Interviewer: The target is a NifU C-terminal domain-containing protein from Myxococcia: MTGDNETRRRLEAALDRLRPGLLRDGGNAELLGVGADGTVKLEMQGACATCPAQAVTLRHAVEPLLREAVPSVSAVVPVSGDPTPLDI

The starting binder is a nanobody: QVQLQESGGGLVQPGGSLRLSCAASGRISSISQASWFRQAPGKEREFVAVAISFLGRPFYADSVQGRFTVSRDDAKNTVYLQMNSLKPEDTAVYYCAINARILSGRWRAYWGQGTQVTVSA

The predicted pose of the binder on its target:
């Protein structure tokens, strides 16, 4: 369970480095928390919530950047901020 | 509605090149991330390339890094995949996938029907 203000602050700073690119893509991501197992939960917003390459981008681009800031990060797990579209 | 049309697939010898295109049409205001996936017979669909990740640059699967180049033409809502130094292992159906903003302002993922690429002597 994350309650460490410094850990949260470091993750937020790392996310802020990505945020210009996220906003340019029509999306954003907000930190929801860090689990005891090092899992970082991000709320994916806008275009980021529906991106076909989301999982690959999180694993290969986002996760390494967050781990650089907080070495105990083990994985990044997306959580959609929008309801599932009614596309049927 | 939005439609994706892939083209440019075909039969090519090892070491050859192909350029795939994926044109998006319909009621869309913008395209965000655009990517390519492929599926070989008997295998699961795998990621190939994304034109713009949210790091602001393209990203490639390790197996194609240095050989494939993804790009896009925003004026034409078209995404390209330049495939060089093709190997038999590149044989697959290639799918274009885009994240498009529809007129309601919502983002939706769309997939093409696929185009066959066969690399064989």
């Amino acid at each position: 369970m994350t309650g460490d203000n410094e850990t949260r602050r470091r993750l937020e700073a790392a996310l802020d480095r990505l945020r210009p690119g996220l906003l340019r893509d029509g999306g954003n991501a907000e930190l929801l928390g860090v689990g005891a197992d090092g899992t970082v939960k991000l709320e994916m917003q806008g275009a980021c919530a529906t991106c076909p390459a989301q999982a690959v981008t999180l694993r290969h681009a986002v996760e390494p950047l967050l781990r650089e800031a907080v070495p105990s990060v083990s994985a990044v797990v997306p959580v959609s901020g929008d309801p599932t579209p009614l596309d049927i | 509605q939005v439609q994706l049309q892939e083209s440019g697939g075909g039969l090519v010898q090892p070491g050859g090149s192909l350029r795939l295109s994926c044109a998006a049409s319909g009621r869309i205001s913008s395209i965000s991330q655009a990517s390519w996936f492929r599926q070989a017979p008997g295998k699961e669909r795998e990621f190939v390339a994304v034109a713009i990740s949210f790091l602001g640059r393209p990203f490639y699967a390790d197996s194609v890094q240095g050989r494939f180049t993804v790009s896009r033409d925003d004026a034409k809502n078209t995404v390209y995949l330049q495939m060089n130094s093709l190997k038999p292992e590149d044989t697959a159906v290639y799918y274009c996938a885009i994240n498009a903003r529809i007129l309601s302002g919502r983002w939706r993922a769309y997939w093409g029907q696929g185009t066959q690429v066969t690399v064989s002597a």

How does it sit?

Designer: All the structures and binding outcomes here are computed, not measured. With each chain numbered sequentially, the binder's CDR2 residues Phe54 and Leu55 cover a hydrophobic patch around target Leu18 and Leu22. CDR3 lies along the target stretch from Gly46 to Pro52, and framework Phe37 and Phe47 meet target Pro52 and Val56. This is our first template, the design that variants are built on until one beats it.

Interviewer: Take tryptophan, phenylalanine, threonine and asparagine in place of binder Ser32, Gln33, Phe59 and Ala109. Ser32 grazes target Asp25, while the others touch Cys51, Val56 and Pro52 respectively. How does affinity compare?

Designer: It is predicted to fall short, with no reliable pose. The added aromatics may crowd CDR1, but no mutation is isolated.

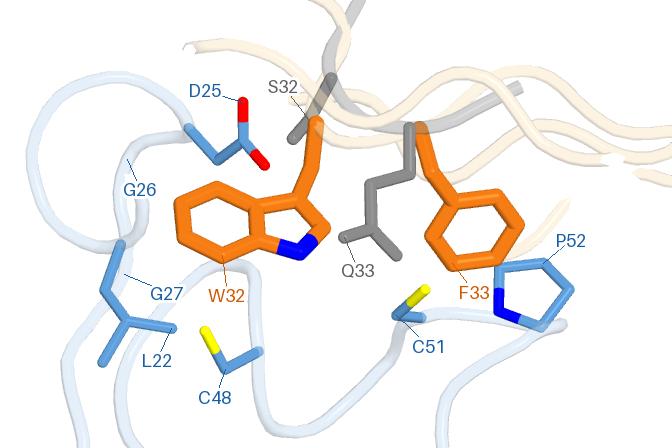
Tryptophan and phenylalanine (orange) in place of Ser32 and Gln33 (gray), overlaid on the template's pose near target Asp25 and Cys51 (blue). Throughout, dashed lines are the polar contacts of just the one model drawn; the text counts only contacts that most of the models share.

Interviewer: Assume threonines in place of Gln33, which touches target Cys51, and Ile102, which has no stable contact. Does binding drop?

Designer: No, it's predicted to stay level, so the template stays. Thr33 touches target Cys51 and Pro52, suggesting that a shorter side chain serves.

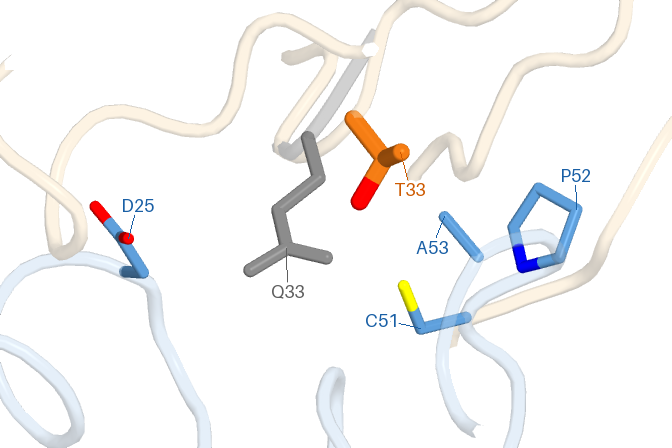
Threonine in place of Gln33, near target Cys51 and Pro52.

Interviewer: Trp107 rests on target Gly46 and Ala47, and Arg108 forms a salt bridge with target Asp87. Would leucine and methionine in their places make a stronger or weaker candidate?

Designer: Weaker, the prediction suggests, and its placement is uncertain. Losing a flat ring against exposed backbone, or the charge pair, could be responsible.

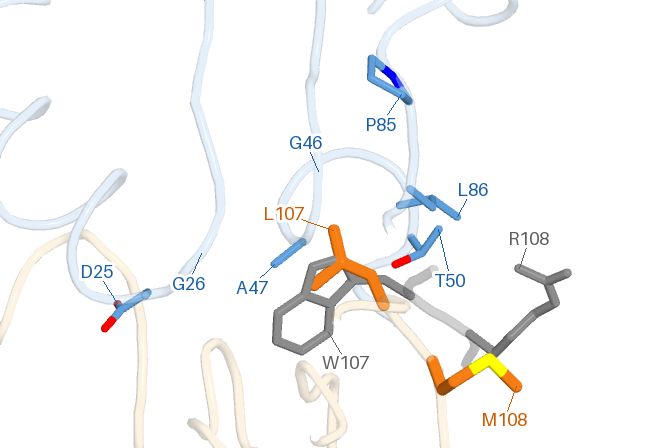
Leucine and methionine in place of Trp107 and Arg108, near target Gly46 and Ala47.

Interviewer: Do glycine in place of Gln33, against target Cys51, and serine in place of Ala34, without a steady partner, weaken binding?

Designer: No, predicted binding is about unchanged. Gly33 gives up that contact, but binder Ser53 gains a hydrogen bond to target Asp25, perhaps compensating.

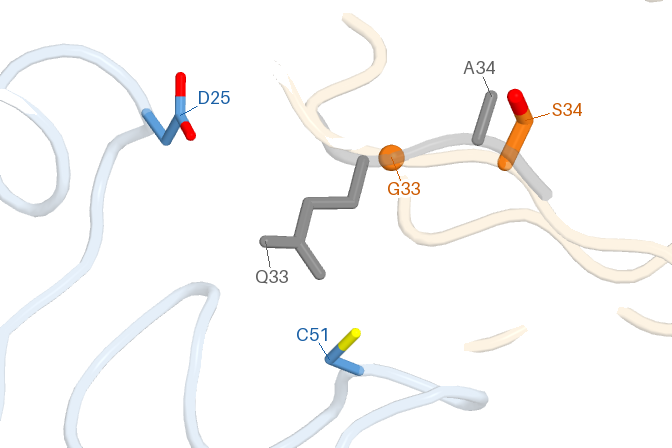
Glycine and serine in place of Gln33 and Ala34, near target Asp25 and Cys51.

Interviewer: Evaluate phenylalanine, glycine, tyrosine and asparagine in place of Ser35, Ser53, Phe54 and Arg106. Phe54 sits against target Leu22, Thr57 and Val62; the rest make only glancing contact.

Designer: This variant probably underperforms, and no convincing pose is predicted. Bulk at binder position 35, or a hydroxyl in the hydrophobic patch, might interfere.

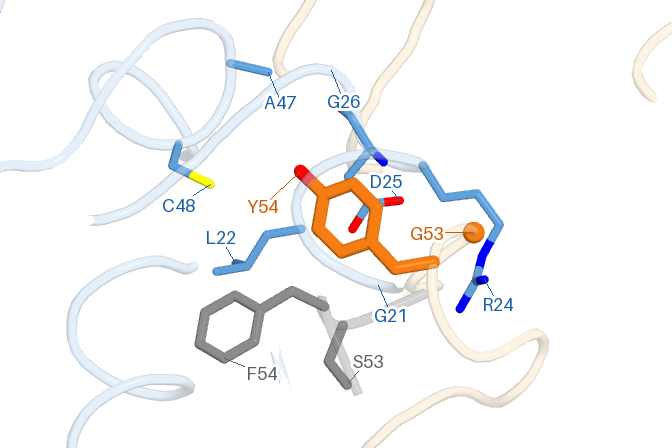
Tyrosine and glycine in place of Phe54 and Ser53, overlaid near target Leu22 and Asp25.

Interviewer: Val50 touches target Ala53, and Asn99 hydrogen-bonds to target Thr50 and the Ala47 backbone. With tryptophan and methionine in their places, would binding remain the same?

Designer: No, it is expected to decrease, and the pose is unresolved. Tryptophan may be too large, and methionine cannot reproduce those bonds.

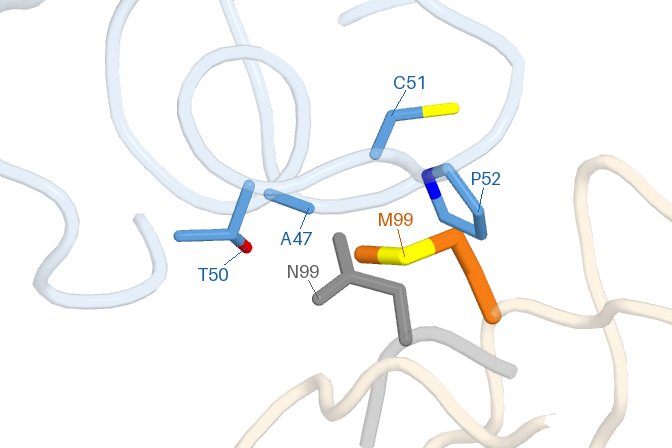
Methionine in place of Asn99, near target Ala47 and Thr50.

Interviewer: Ser35 brushes target Pro52 and Ala53, and Ser53 brushes target Asp25 and Thr57. How does a variant with lysine and valine in their places compare?

Designer: Its predicted affinity falls short, without a dependable pose. Lysine may bring an unpaired charge into a tight space.

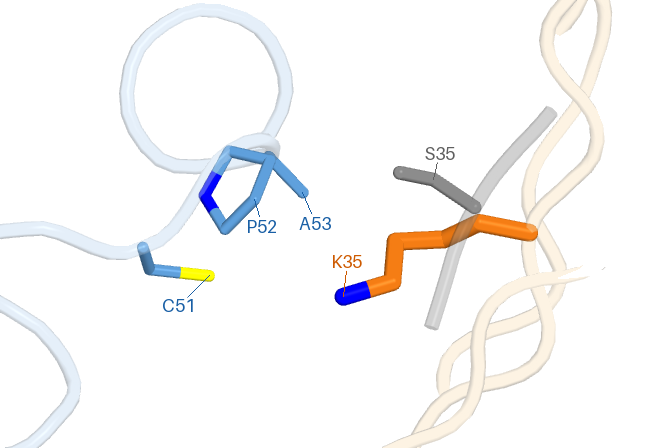
Lysine in place of Ser35, near target Pro52 and Ala53.

Interviewer: Assume arginine in place of that same Ser35, and methionine in place of Phe54, on target Leu22. Is binding predicted to drop?

Designer: Yes, and no clear pose emerges. Each large residue at binder position 35 has accompanied a loss, which hints at limited room, though never as a lone mutation.

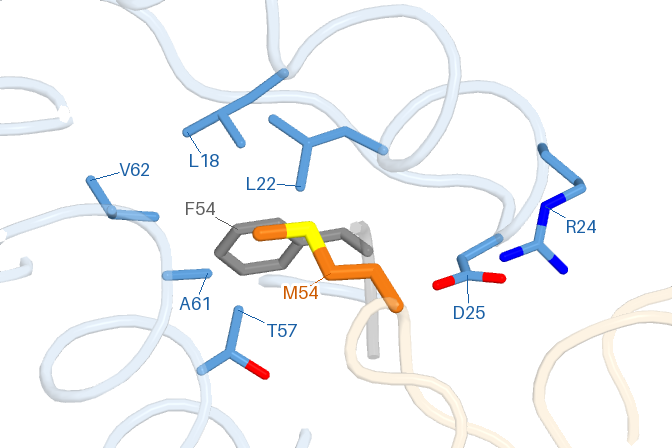
Methionine in place of Phe54, near target Leu22, Thr57 and Val62.

Interviewer: Consider threonine in place of Val50, on target Ala53, and asparagine in place of Ile52, which grazes target Asp25. Stronger or weaker?

Designer: Stronger in the prediction, so this becomes the template. Both new residues only skim those partners, while binder Phe47 gains target Ala53 and Phe54 gains target Met44. The interface may settle differently, but the contacts offer no clear explanation.

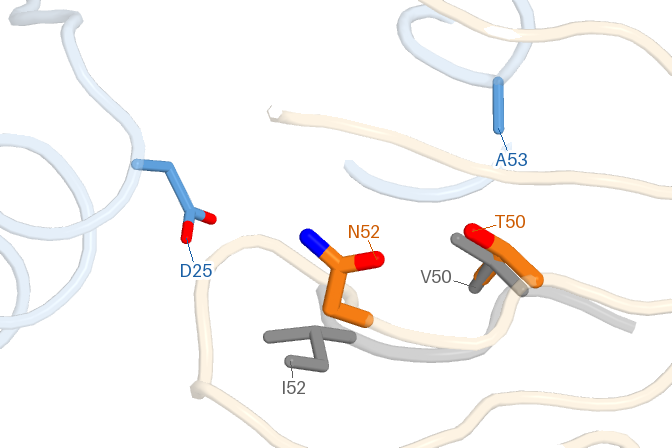
Threonine and asparagine in place of Val50 and Ile52, near target Asp25 and Ala53.

Interviewer: Now take leucine, asparagine, glutamate and tyrosine in place of Phe54, Leu55, Ala97 and Arg101. The first two cover the hydrophobic patch, Ala97 meets target Pro52, and Arg101 grazes target Pro85. Is this a weaker binder?

Designer: Yes, far weaker by prediction, with no trustworthy pose. Polar or charged groups facing nonpolar surface are a plausible cause.

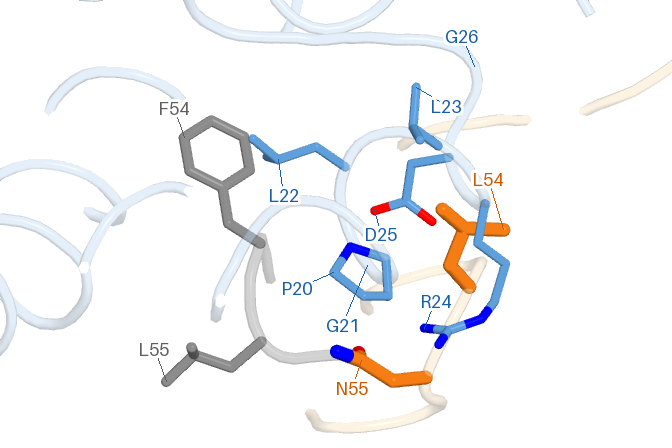
Leucine and asparagine in place of Phe54 and Leu55, overlaid near target Gly21 and Leu22.

Interviewer: Evaluate tyrosine, arginine, isoleucine and proline in place of Asn52, Ser53, Phe59 and Asn99. The first two skim target Asp25, Phe59 covers target Val56 and His60, and Asn99 bonds to target Ala47 and Thr50.

Designer: The prediction is that it outperforms the template, and all four mutations carry forward. Tyr52 hydrogen-bonds to target Thr57, Arg53 skims Asp25, and Ile59 keeps the old ring's partners. Pro99 trades hydrogen bonds for packing against target Ala47, Cys51 and Pro52, and may stiffen CDR3. Binder Phe54 moves from target Leu22 to Arg24. No single mutation can take the credit.

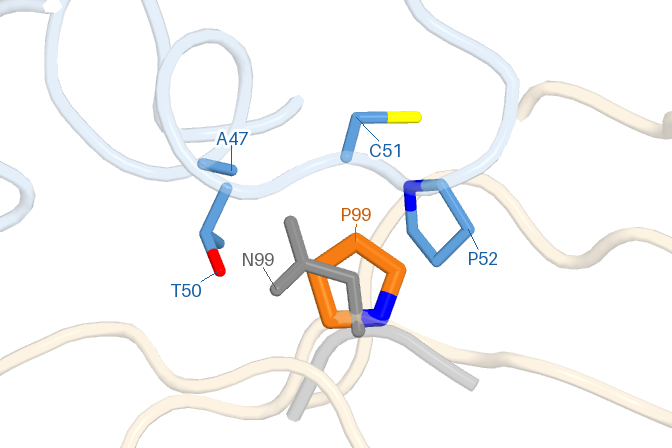
Proline in place of Asn99, near target Ala47, Cys51 and Pro52.

Interviewer: Leu55 now nestles against target Leu18, Gly21 and Leu22, and Arg106 brushes target Pro85. With valine and glutamate in their places, would binding remain the same?

Designer: No, computed binding decreases. The pose shifts, Val55 touches target Ala61 instead, and the backbone hydrogen bonds to target Asp25 disappear. Valine may be too short for the patch.

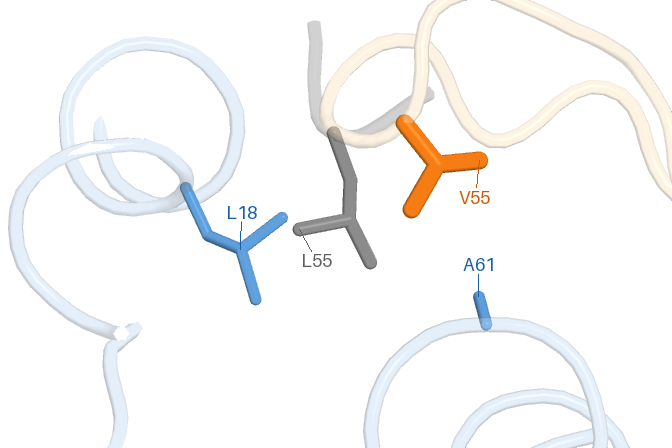
Valine in place of Leu55, near target Leu18 and Ala61, with the template overlaid on the variant's pose.

Interviewer: How does affinity compare with histidine in place of Tyr52, bonded to target Thr57, and leucine in place of Ala109, against target Thr50 and Pro52?

Designer: It is predicted to fall far short, with no settled placement. Histidine may not reach Thr57, and leucine may overfill the space beside Pro52.

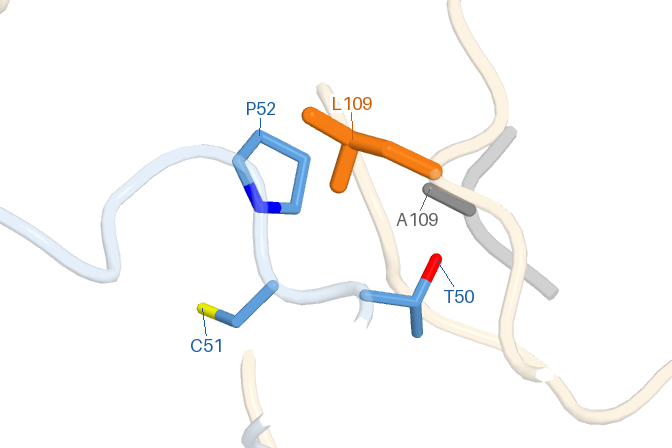
Leucine in place of Ala109, overlaid near target Thr50 and Pro52.

Interviewer: Assume lysine in place of Phe54, on target Arg24 and Asp25, and serine in place of Arg108, now just grazing target Thr50. Does binding drop?

Designer: Yes, it's predicted to drop sharply, leaving the pose uncertain. A ring can lie along Arg24, whereas lysine might be repelled by it.

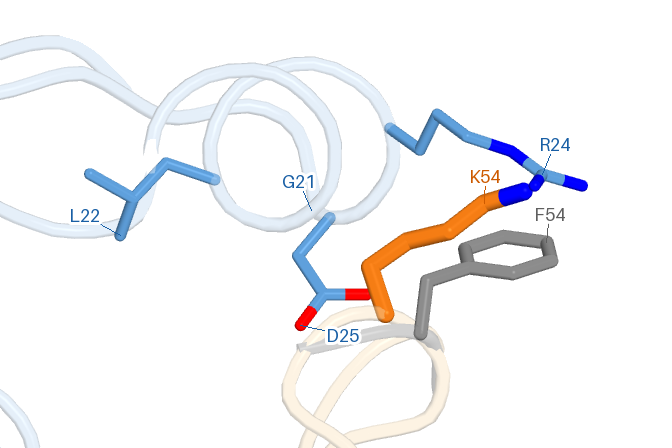
Lysine in place of Phe54, overlaid near target Arg24 and Asp25.

Interviewer: Consider leucine, alanine, glutamate and aspartate in place of Tyr52, Leu103, Arg106 and Ala109. Leu103 has no stable contact; the others meet target Thr57, Pro85 (faintly) and Pro52. Stronger or weaker?

Designer: Much weaker, it seems from the prediction, which yields no firm pose. Leucine cannot make tyrosine's hydrogen bond, and aspartate probably presses a charge against Pro52.

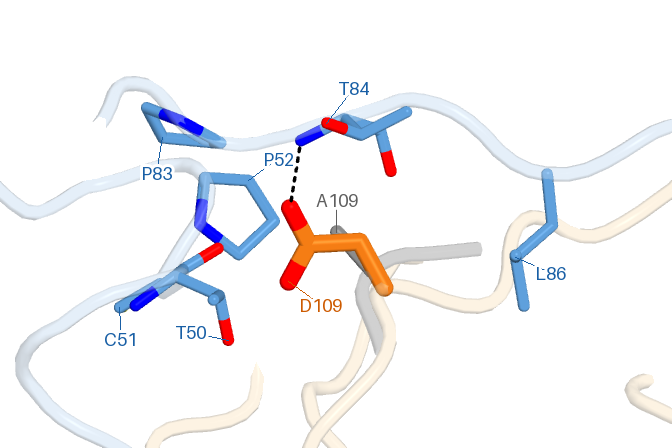
Aspartate in place of Ala109, near target Thr50 and Pro52.

Interviewer: Do serine in place of Arg53 and glutamate in place of Arg106 weaken binding? Those arginines only skim target Asp25 and Pro85.

Designer: Yes, modelled binding weakens. The pose shifts, Ser53 grazes target Arg24 and Asp25, and binder Phe54 slides back to target Leu22. Arg53 may offer a longer-range attraction to Asp25, though its slight contact explains little.

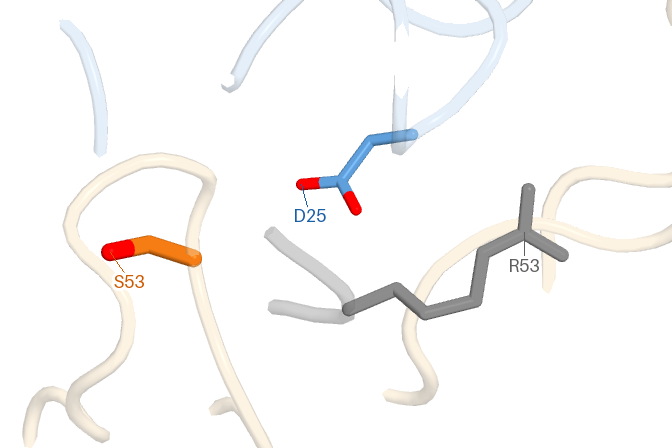
Serine in place of Arg53, near target Asp25, with the template overlaid on the variant's pose.

Interviewer: Evaluate glutamates in place of Ser35 and Leu55, with asparagine and tyrosine in place of Arg53 and Arg106. Leu55 lies on target Leu18 and Leu22, while the others touch only lightly.

Designer: It is expected to underperform badly, with no credible pose. Burying glutamate among leucines is probably costly, and position 35 again receives a longer side chain.

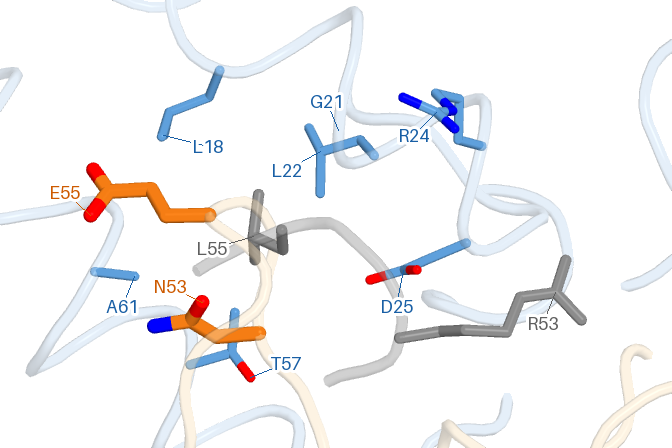
Glutamate and asparagine in place of Leu55 and Arg53, overlaid near target Leu18, Leu22 and Asp25.

Interviewer: Binder Thr50 skims target Ala53 and Val56, and Arg106 skims target Pro85. If leucine and glutamate in their places were the only differences, would binding remain the same?

Designer: No, it is predicted to increase greatly, making this the template. Leu50 rests against both Ala53 and Val56, and binder Gln33 switches its hydrogen bond from target Thr57 to Asp25. Glu106 has no lasting contact and also appears in losing variants, so leucine filling a nonpolar gap is the likelier cause, though it is not isolated.

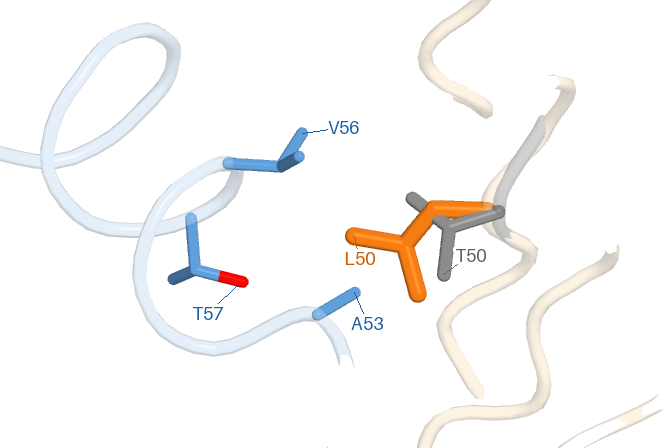
Leucine in place of binder Thr50, near target Ala53 and Val56.

Interviewer: How does affinity compare with valine in place of that Leu50, and asparagine in place of Pro99, which lies on target Ala47, Cys51 and Pro52?

Designer: It falls far short in the prediction. Val50 reaches target Ala53 but not Val56, and Asn99 regains its hydrogen bonds but misses target Pro52. Nonpolar fit appears to outweigh those bonds, although the two mutations cannot be separated.

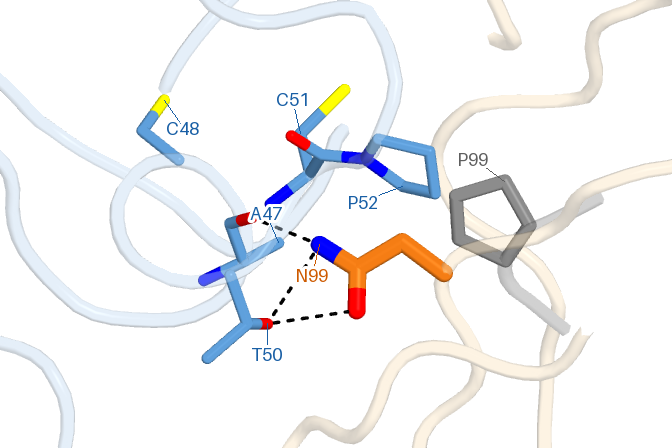
Asparagine in place of Pro99, near target Ala47, Thr50 and Cys51.

Interviewer: Which design is best overall?

Designer: The one carrying Leu50, Tyr52, Arg53, Ile59, Pro99 and Glu106. It is predicted to bind far better than the start, with a confidently modelled interface: QVQLQESGGGLVQPGGSLRLSCAASGRISSISQASWFRQAPGKEREFVALAYRFLGRPIYADSVQGRFTVSRDDAKNTVYLQMNSLKPEDTAVYYCAIPARILSGEWRAYWGQGTQVTVSA

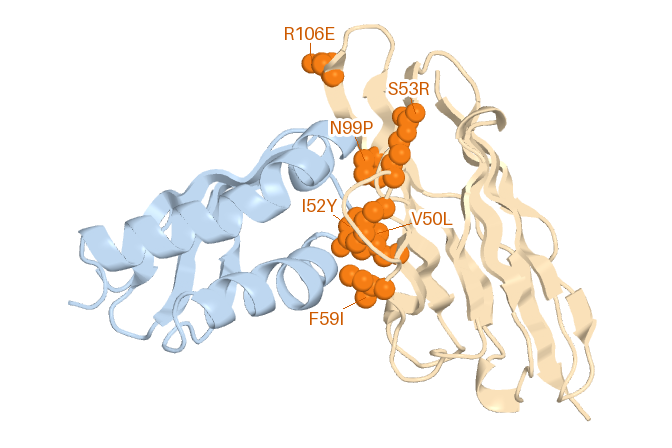
The final complex, with the target pale blue, the binder pale orange and side chains that differ from the start as orange spheres.

Interviewer: What does this target want from a binder?

Designer: The predictions favor a close nonpolar fit around target Pro52, supplied by binder Phe37, Pro99 and Trp111 and the small Ala97 and Ala109. They favor leucine at binder position 50 to span target Ala53 and Val56, and leucine at 55 for the patch at target Leu18 and Leu22. Aromatic rings suit binder positions 54 and 107, against target Arg24 and Gly46 respectively.

The favored polar groups have definite partners: binder Tyr52 bonds to target Thr57, while binder Gln33 and the CDR2 backbone bond to target Asp25.

The predictions argue against large side chains at binder position 35, bulk or charge at 109, charge at 54 or 97, and shorter or polar residues at 55. Every variant combines mutations, so each of these preferences remains an inference.